Target, a nuclear transport factor 2 family protein from Alphaproteobacteria: MRAEEYEARLRDAMLRGAVTELDELLSDDLIFTNQDGMRLSKSDDLAAHASGMLKIHTLDNCGAPEFRHLADATVVRIETEVTGSFDGQPFSGFFAYTRIWHREDERWKIIAGHCSPVTSGR

Starting nanobody: QVKLEESGGGLVQAGGSLRLSCAASGSVGYISLMGWFRQAPGKEREFVADINRQSGSTYYADSVKGRFTIYRDNYKNTVYLQMNSLKPEDTAVYYCNARIVFYGVEYWGQGTQVTVSS

Folding the sequences together gives this model.
């Protein structure tokens, strides 16, 4: 595996706003903390994509992802450059993510994540 | 979209108090932070205070700590700025700001004038 494949699926699903694929990749028990320390639910994320309010136009990795493999989990650290729009308002930025993929019944789902902004200087 | 409407500005004597309000409408479920910035004539816009919509955690600029208090009413999607012990240097246009849960997208109000006479 597979962590690299799951991360690629996530990236593709985000770029396409593919709600069905995102639903498969996110745990119903997701704990996500955004760049302002706010908790977001899986349903908040899916709704933003489904409505078209959140659109991701580009999502590029900045360097190689880091992986730490455990028995039933994989921790990923990745930095990305993103462009998109929210409710018609364009945005861009650099963000560092830590995500935890957890194995459930032959499948892997994101159970936790944290996003921090990265300054434009690095 | 998020729309922000400020109110409560006006003229007040030094040492007095004033309360600003900012009501949010539209896509308010996506707001992570609401707060206030101010801009005095000839100066850059500066941060005053904000409050996390979910946790209620607050943060203040050093220049207003102990004098200003930010509150929220999530039911009304409104934040308030209680300004006590006002000084002439607090004179500015005060702008409400909302930051969205995704990627730091921001919305701004049109501003309300606060004038503190000596």
């Amino acid at each position: 595996m597979r962590a690299e494949e799951y991360e690629a699926r996530l990236r593709d699903a985000m770029l396409r706003g593919a709600v069905t694929e995102l639903d498969e990749l996110l745990s119903d028990d997701l704990i996500f903390t955004n760049q302002d320390g706010m908790r977001l639910s899986k349903s908040d994320d899916l709704a933003a994509h489904a409505s078209g309010m959140l659109k991701i136009h580009t999502l590029d990795n900045c360097g190689a992802p880091e992986f730490r493999h455990l028995a039933d989990a994989t921790v990923v650290r990745i930095e990305t450059e993103v462009t998109g729009s929210f409710d018609g308002q364009p945005f861009s930025g650099f963000f560092a993510y830590t995500r935890i993929w957890h194995r459930e019944d032959e499948r892997w789902k994101i159970i936790a994540g944290h996003c921090s902004p990265v300054t434009s200087g690095r | 979209q998020v729309k922000l409407e400020e109110s409560g500005g006006g003229l007040v004597q030094a040492g007095g108090s004033l309360r600003l309000s900012c009501a949010a409408s539209g896509s308010v479920g996506y707001i992570s932070l609401m707060g206030w910035f101010r801009q005095a004539p000839g100066k850059e816009r500066e941060f005053v205070a904000d409050i996390n919509r979910q946790s209620g955690s607050t943060y203040y600029a050093d220049s207003v700590k102990g004098r200003f208090t930010i509150y929220r009413d999530n039911y009304k999607n409104t934040v308030y700025l209680q300004m006590n012990s006002l000084k002439p240097e607090d004179t500015a246009v005060y702008y409400c700001n909302a930051r969205i849960v995704f990627y730091g997208v921001e919305y701004w109000g049109q501003g309300t004038q606060v004038t503190v006479s000596s």

The site combines a hydrophobic patch on the target (including Leu40, Leu54, Phe86, Phe91 and Phe95) with polar edges at Asn34, Gln35, Asp36 and Asp87. The nanobody meets it mainly through CDR3, which holds the mutated positions from 99 to 107. Numbering is sequential along each chain, and mutations are always in the nanobody.

Every structure and binding outcome here is a computer prediction, not a measurement. Each trial is compared with the parent, the best design up to that point.

## Trial 1

Q: Tyr30 in CDR1 rests on target Ala48, Met53 and Phe86. Ile100 touches Phe86, and its backbone hydrogen-bonds to Gln35. What do Y30F and I100F do?

A: Predicted binding is reduced, so the parent stays. Phe30 adds contact with target Ala47, but Phe100 loses the Gln35 bond, which may be the cost.

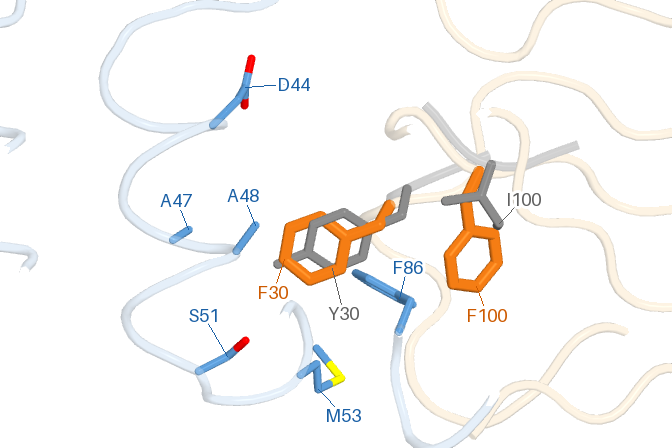
Y30F and I100F near target Ala48, Met53 and Phe86, with old side chains gray, new ones orange and target residues blue. Each close-up shows one of several predicted models, with close polar atoms joined by dashes; the discussion ignores those that don't recur across predictions.

## Trial 2

Q: Asn52 in CDR2 bonds to the backbone of target Asp36, Phe102 lies against Ala48, Leu54 and Phe86, and Gly104 grazes Gln35. How do N52H, F102V and G104L fare?

A: They underperform in silico. His52 keeps its bond and Leu104 reaches target Phe95, but Val102 loses Ala48, and hydrogen bonds to Asp87 and Gln35 disappear elsewhere. Valine may be too small to replace the ring.

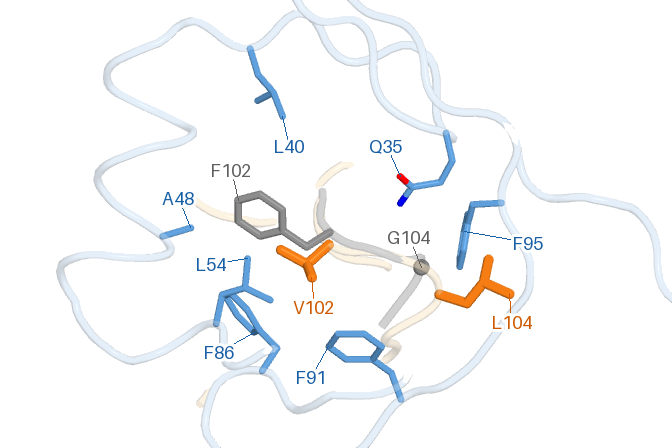
F102V and G104L with target Ala48, Leu54, Phe86 and Phe95.

## Trial 3

Q: Ile100 contacts target Gln35 and Phe86, Gly104 only brushes Gln35, and Tyr107 skims Phe86, Asp87 and Gln89. What follows from I100F, G104N and Y107K?

A: Predicted binding is improved, and this becomes the parent. Lys107 forms a salt bridge with target Asp87, Asn104 hydrogen-bonds to Gln35, and Phe100 keeps its backbone bond this time. Giving two nearly idle positions polar partners plausibly helps, though no single mutation can be credited.

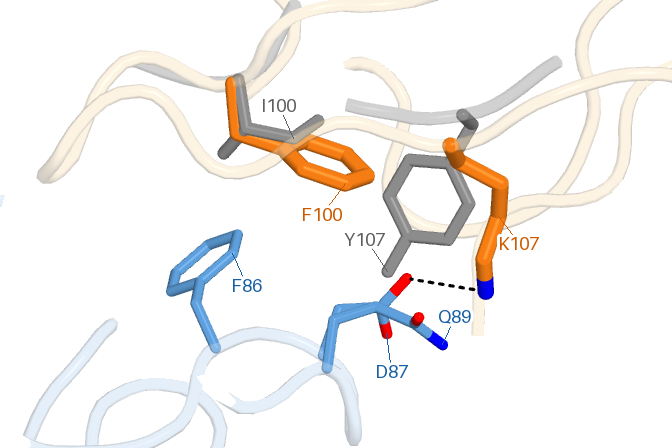
I100F and Y107K beside target Phe86, Asp87 and Gln89.

## Trial 4

Q: Leu33 in CDR1 touches target Asp36, and Asn104 bonds to Gln35. Tyr103 sits among Leu54, Ile56, Val82, Phe91 and Phe95 and bonds to Tyr97. What about L33E, Y103G and N104Q?

A: Predicted binding is far weaker, with no reliable placement of the nanobody. Glycine would leave a hydrophobic pocket empty, and Glu33 could repel target Asp36.

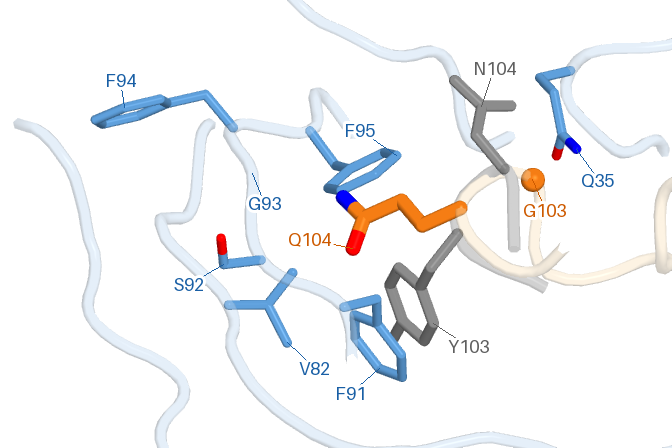
Y103G and N104Q overlaid on the parent's pose, near target Gln35, Val82, Phe91 and Phe95.

## Trial 5

Q: Gln54 in CDR2 lies along target Met38 and Arg39, bonding to the latter's backbone, while Arg99 makes a salt bridge with Asp36. What happens with Q54Y and R99N?

A: The pair is predicted to be severely damaging, and no trustworthy pose emerges. Neutral asparagine cannot replace the salt bridge, though the bulkier Tyr54 may also be responsible.

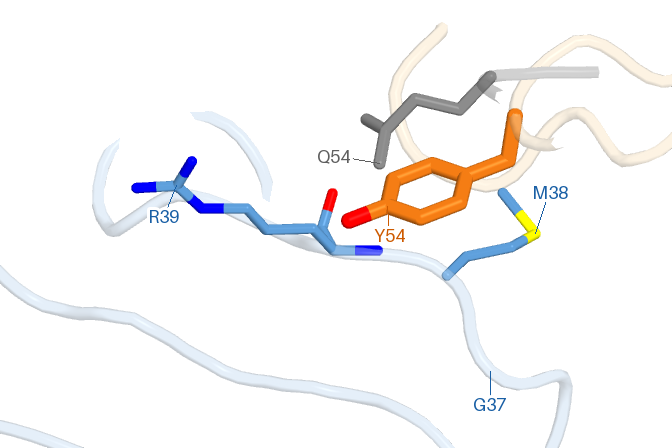
Q54Y beside target Gly37, Met38 and Arg39.

## Trial 6

Q: Val101 touches target Met38 and Leu40, with a backbone bond to Asn34. Phe102 contacts Leu40, Ala48, Leu54 and Phe86. What do V101I and F102Y change?

A: This variant outperforms the parent in silico and replaces it. Ile101 trades target Met38 for Phe86, while Tyr102 gains Phe32 and hydrogen-bonds to Asp45. These small extensions seem to fill the site better, even though Asn104 gives up its Gln35 bond and now touches Pro117.

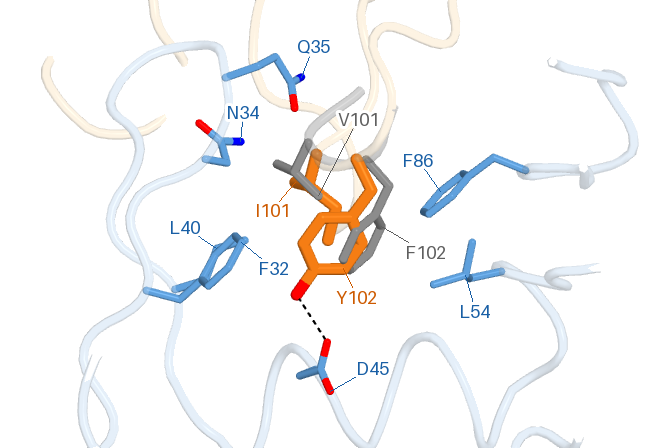
V101I and F102Y among target Phe32, Leu40, Asp45 and Phe86.

## Trial 7

Q: Tyr30 now hydrogen-bonds to target Ser51 and the Ala47 backbone, and touches Ala47, Ala48, Met53 and Phe86. Met34 in CDR1 has no lasting target contact. How do Y30F and M34L compare?

A: Predicted binding is stronger, and both are carried forward. Phe30 keeps the packing without the hydrogen bonds, and Leu34 stays clear of the target. The contacts do not explain the gain. Y30F was also part of trial 1, so its partners or background may matter.

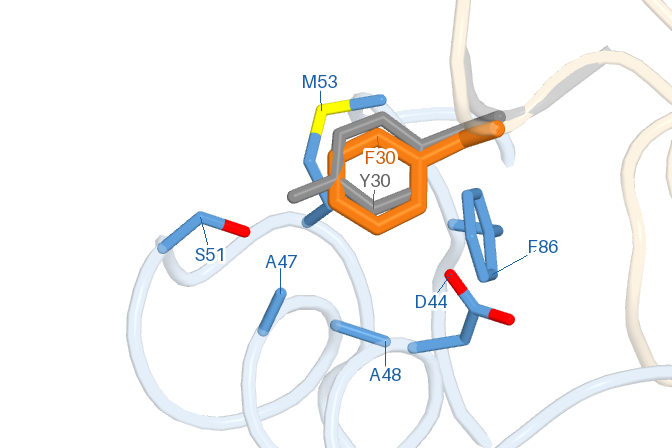
Y30F with target Ala47, Ala48, Ser51, Met53 and Phe86.

## Trial 8

Q: Phe100 lies on target Phe86 and Asp87, Ile101 on Leu40 and Phe86, and Asn104 on Pro117. What if F100I, I101V and N104G restore the starting residues?

A: Predicted binding is greatly reduced. Ile100 loses target Asp87 and the Gln35 backbone bond, Val101 loses Phe86, and Gly104 loses Pro117. The smaller residues probably leave the loop less well seated.

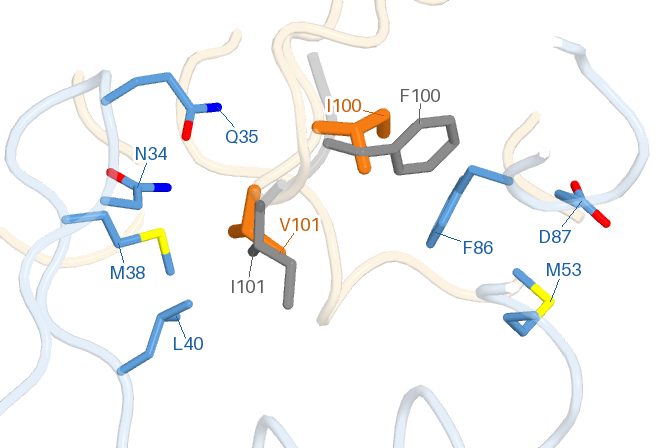
F100I and I101V near target Gln35, Leu40, Phe86 and Asp87.

## Trial 9

Q: Ile101 spans target Leu40 and Phe86, while Tyr102 touches Phe32, Leu40, Leu54 and Phe86 and bonds to Asp45. Where do I101A and Y102F lead?

A: To weaker predicted binding. Ala101 falls short of target Phe86, and Phe102 loses Asp45, Phe32 and Leu54. This suggests that the reach at 101, the hydroxyl at 102, or both are useful.

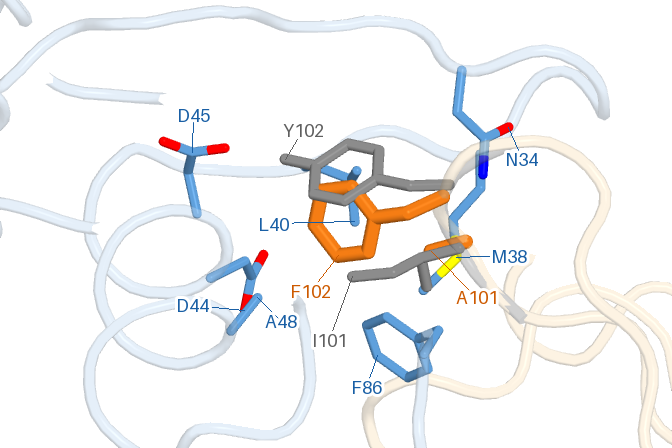
I101A and Y102F with target Leu40, Asp45, Ala48 and Phe86.

## Trial 10

Q: Phe100 and Ile101 share target Phe86, and Asn104 touches Pro117. What is the effect of F100I, I101V and N104E?

A: The variant underperforms badly in silico. Glu104 keeps target Pro117 and adds Phe95, but the Gln35 backbone bond goes, as does Tyr102's bond to Asp45. The resemblance to trial 8 points toward the shared mutations at 100 and 101.

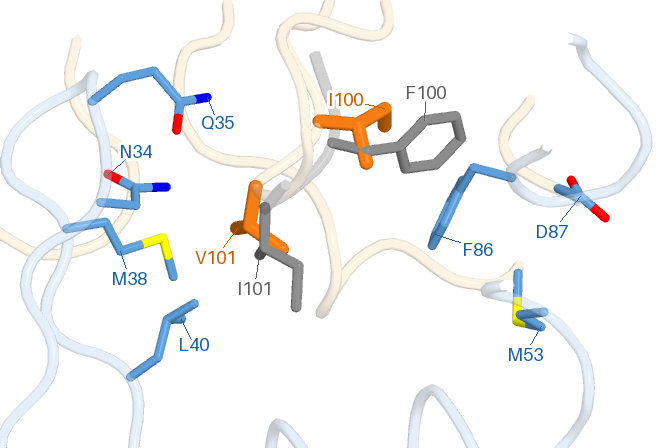
F100I and I101V beside target Met38, Leu40, Phe86 and Asp87.

## Trial 11

Q: Arg99 pairs with target Asp36, and Tyr102 links the hydrophobic patch to Asp45. What do R99Y and Y102S bring?

A: Predicted binding is much weaker, and the nanobody shifts position. Tyr99 finds no stable partner, while Ser102 moves to target Gln35 and Asp36. Removing a charge pair and a ring together likely leaves too little to hold the original pose.

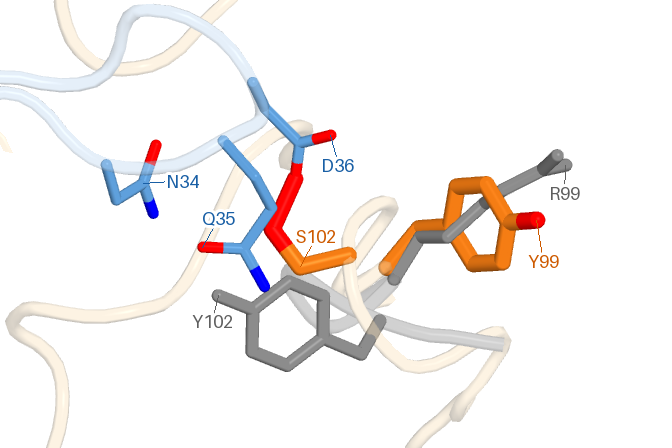
R99Y and Y102S, with parent and variant superimposed, near target Asn34, Gln35 and Asp36.

## Trial 12

Q: Asn52 bonds to the backbone of target Asp36, and Ile101 contacts Asn34, Leu40 and Phe86. How does the design respond to N52K and I101S?

A: The pair is predicted to be damaging. Both positions keep their hydrogen bonds, but Ser101 misses target Phe86 and Tyr102 slips off Phe32. A small polar side chain probably suits this greasy surface poorly.

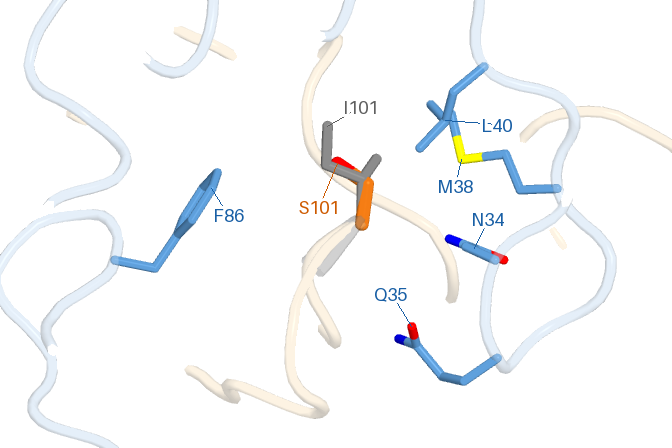
I101S near target Asn34, Leu40 and Phe86.

## Trial 13

Q: Phe100 touches target Phe86 and Asp87 and holds Gln35 through its backbone, while Ile101 covers Leu40 and Phe86. What comes of F100Y and I101R?

A: Predicted binding is sharply reduced. Tyr100 gains a hydrogen bond to target Asp87 and Arg101 a salt bridge with Asp44, but the Gln35 bond and position 101's contact with Phe86 are lost. The new polar links apparently cannot make up for the disturbed fit.

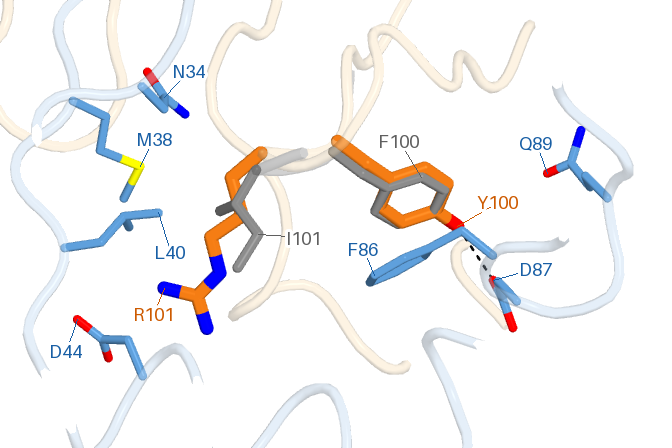
F100Y and I101R with target Leu40, Asp44, Phe86 and Asp87.

## Trial 14

Q: Phe100 rests on target Phe86 and Asp87, and Tyr103 fills its pocket with a hydrogen bond to Tyr97. What do F100L and Y103F do?

A: They underperform in silico. Leu100 keeps target Phe86 and the Gln35 bond but loses Asp87. Phe103 stays in the pocket without engaging Tyr97. Hydrophobic character alone seems insufficient at one or both positions.

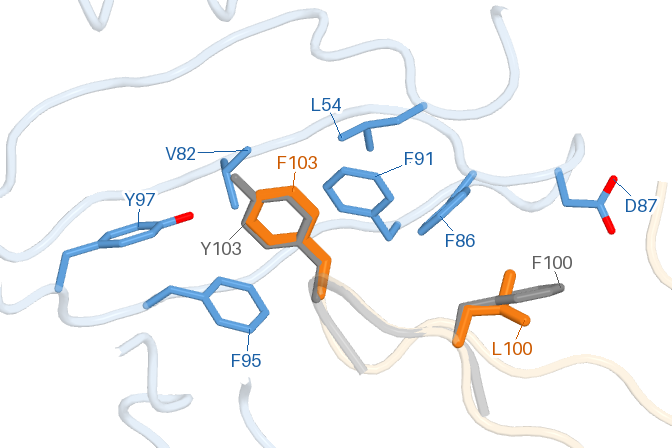
F100L and Y103F among target Phe86, Asp87, Phe91 and Tyr97.

## Trial 15

Q: Asn104 touches target Pro117, and Val105 lies against Phe86, Gln89 and Phe91. How do N104H and V105S fare?

A: Predicted binding is weaker. His104 exchanges target Pro117 for Phe95, Ser105 loses Gln89, and Tyr103 loses Leu54. Serine is probably a poorer neighbor than valine for the target's aromatic rings, though His104 may contribute.

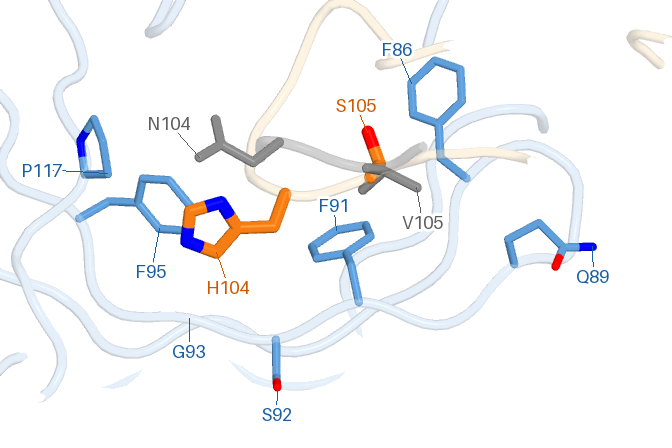
N104H and V105S near target Phe86, Gln89, Phe91, Phe95 and Pro117.

## Trial 16

Q: Phe100 sits on target Phe86 and Asp87, Tyr102 bonds to Asp45, and Tyr103 occupies the pocket by Tyr97. What follows from F100S, Y102F and Y103W?

A: The combination is predicted to be highly damaging. Trp103 still bonds to target Tyr97 and even reaches Met14, but Ser100 loses Asp87 and Phe102 loses Asp45. Those losses may dominate, so tryptophan cannot be judged separately.

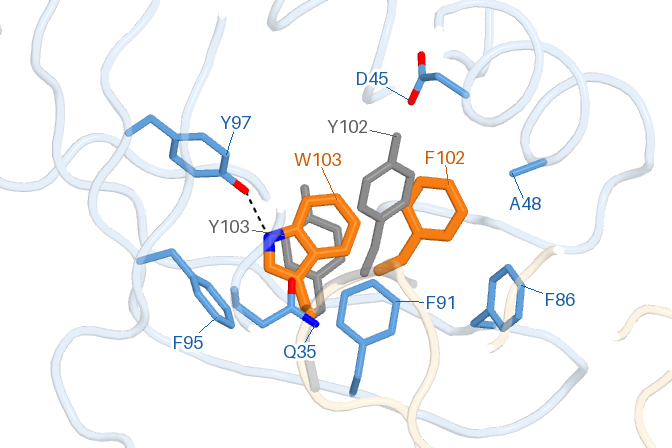
Y102F and Y103W with target Asp45, Phe86, Phe91, Phe95 and Tyr97.

## Trial 17

Q: Tyr102 and Tyr103 together cover much of the target's hydrophobic patch, including Leu40, Leu54, Phe86 and Phe91. What happens with Y102S and Y103K?

A: Predicted binding is far weaker, and the model settles on no dependable pose. Both rings are gone, and burying lysine's charge in a nonpolar pocket is likely costly.

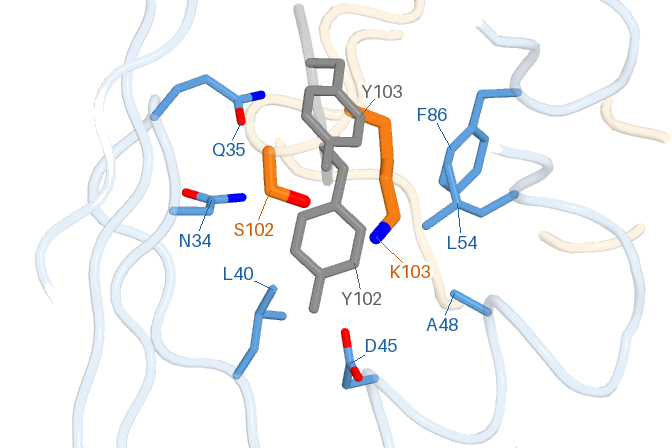
Y102S and Y103K overlaid on the parent's pose, near target Leu40, Asp45, Leu54 and Phe86.

## Trial 18

Q: Ile31 in CDR1 hardly contacts target Met38, while Phe100 engages Gln35, Phe86 and Asp87. What do I31V and F100I do?

A: Predicted binding is greatly reduced. Val31 remains peripheral, but Ile100 loses target Gln35 and Asp87, and both Ile101 and Tyr102 leave Phe86. Together with trials 8 and 10, this suggests that Phe100 helps position its neighbors in this parent.

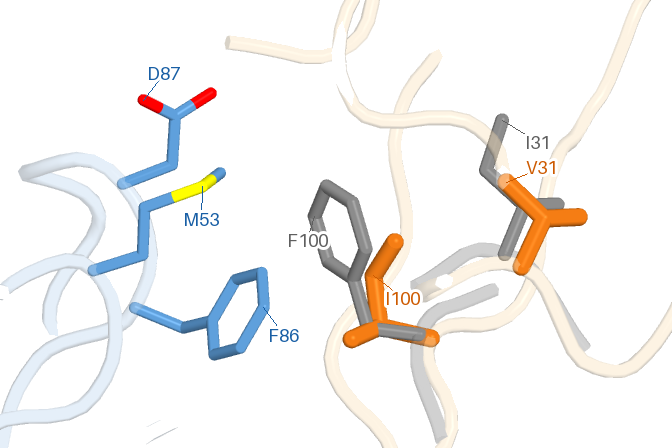
I31V and F100I with target Met53, Phe86 and Asp87.

## The final design

The best design comes from trial 7 and carries Y30F, M34L, I100F, V101I, F102Y, G104N and Y107K. Its predicted binding is far stronger than the starting nanobody's, and its interface is modelled with confidence.

Final sequence: QVKLEESGGGLVQAGGSLRLSCAASGSVGFISLLGWFRQAPGKEREFVADINRQSGSTYYADSVKGRFTIYRDNYKNTVYLQMNSLKPEDTAVYYCNARFIYYNVEKWGQGTQVTVSS

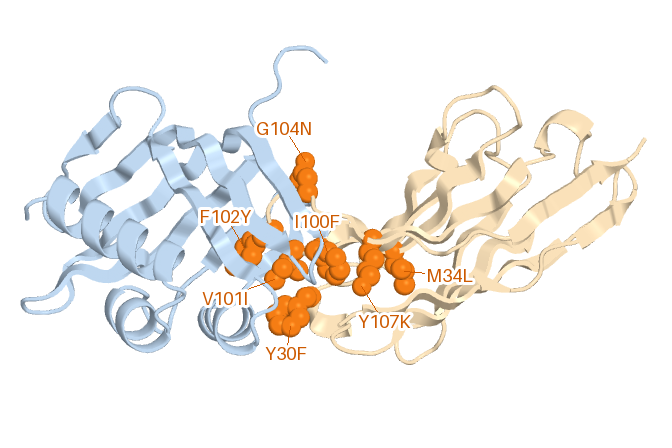
The final complex, with the target pale blue, the nanobody pale orange and side chains that differ from the start as orange spheres.

## What this target wants

The predictions favor a closely fitted hydrophobic CDR3, although every trial combines mutations, so individual preferences are inferences. Phe100, Ile101 and Val105 gather around target Phe86, joined by Phe30 from CDR1. Tyr102 and Tyr103 cover the patch with their rings while hydrogen-bonding to target Asp45 and Tyr97.

At the edges, the favored design pairs Arg99 with target Asp36 and Lys107 with Asp87. It keeps backbone bonds from positions 100 and 101 to target Gln35 and Asn34, with Asn104 against Pro117.

The predictions argue against shrinking positions 100 to 103, placing charges at 101 or 103, dropping either tyrosine's hydroxyl, or replacing Arg99. Added polar contacts appear to help only when the hydrophobic fit survives.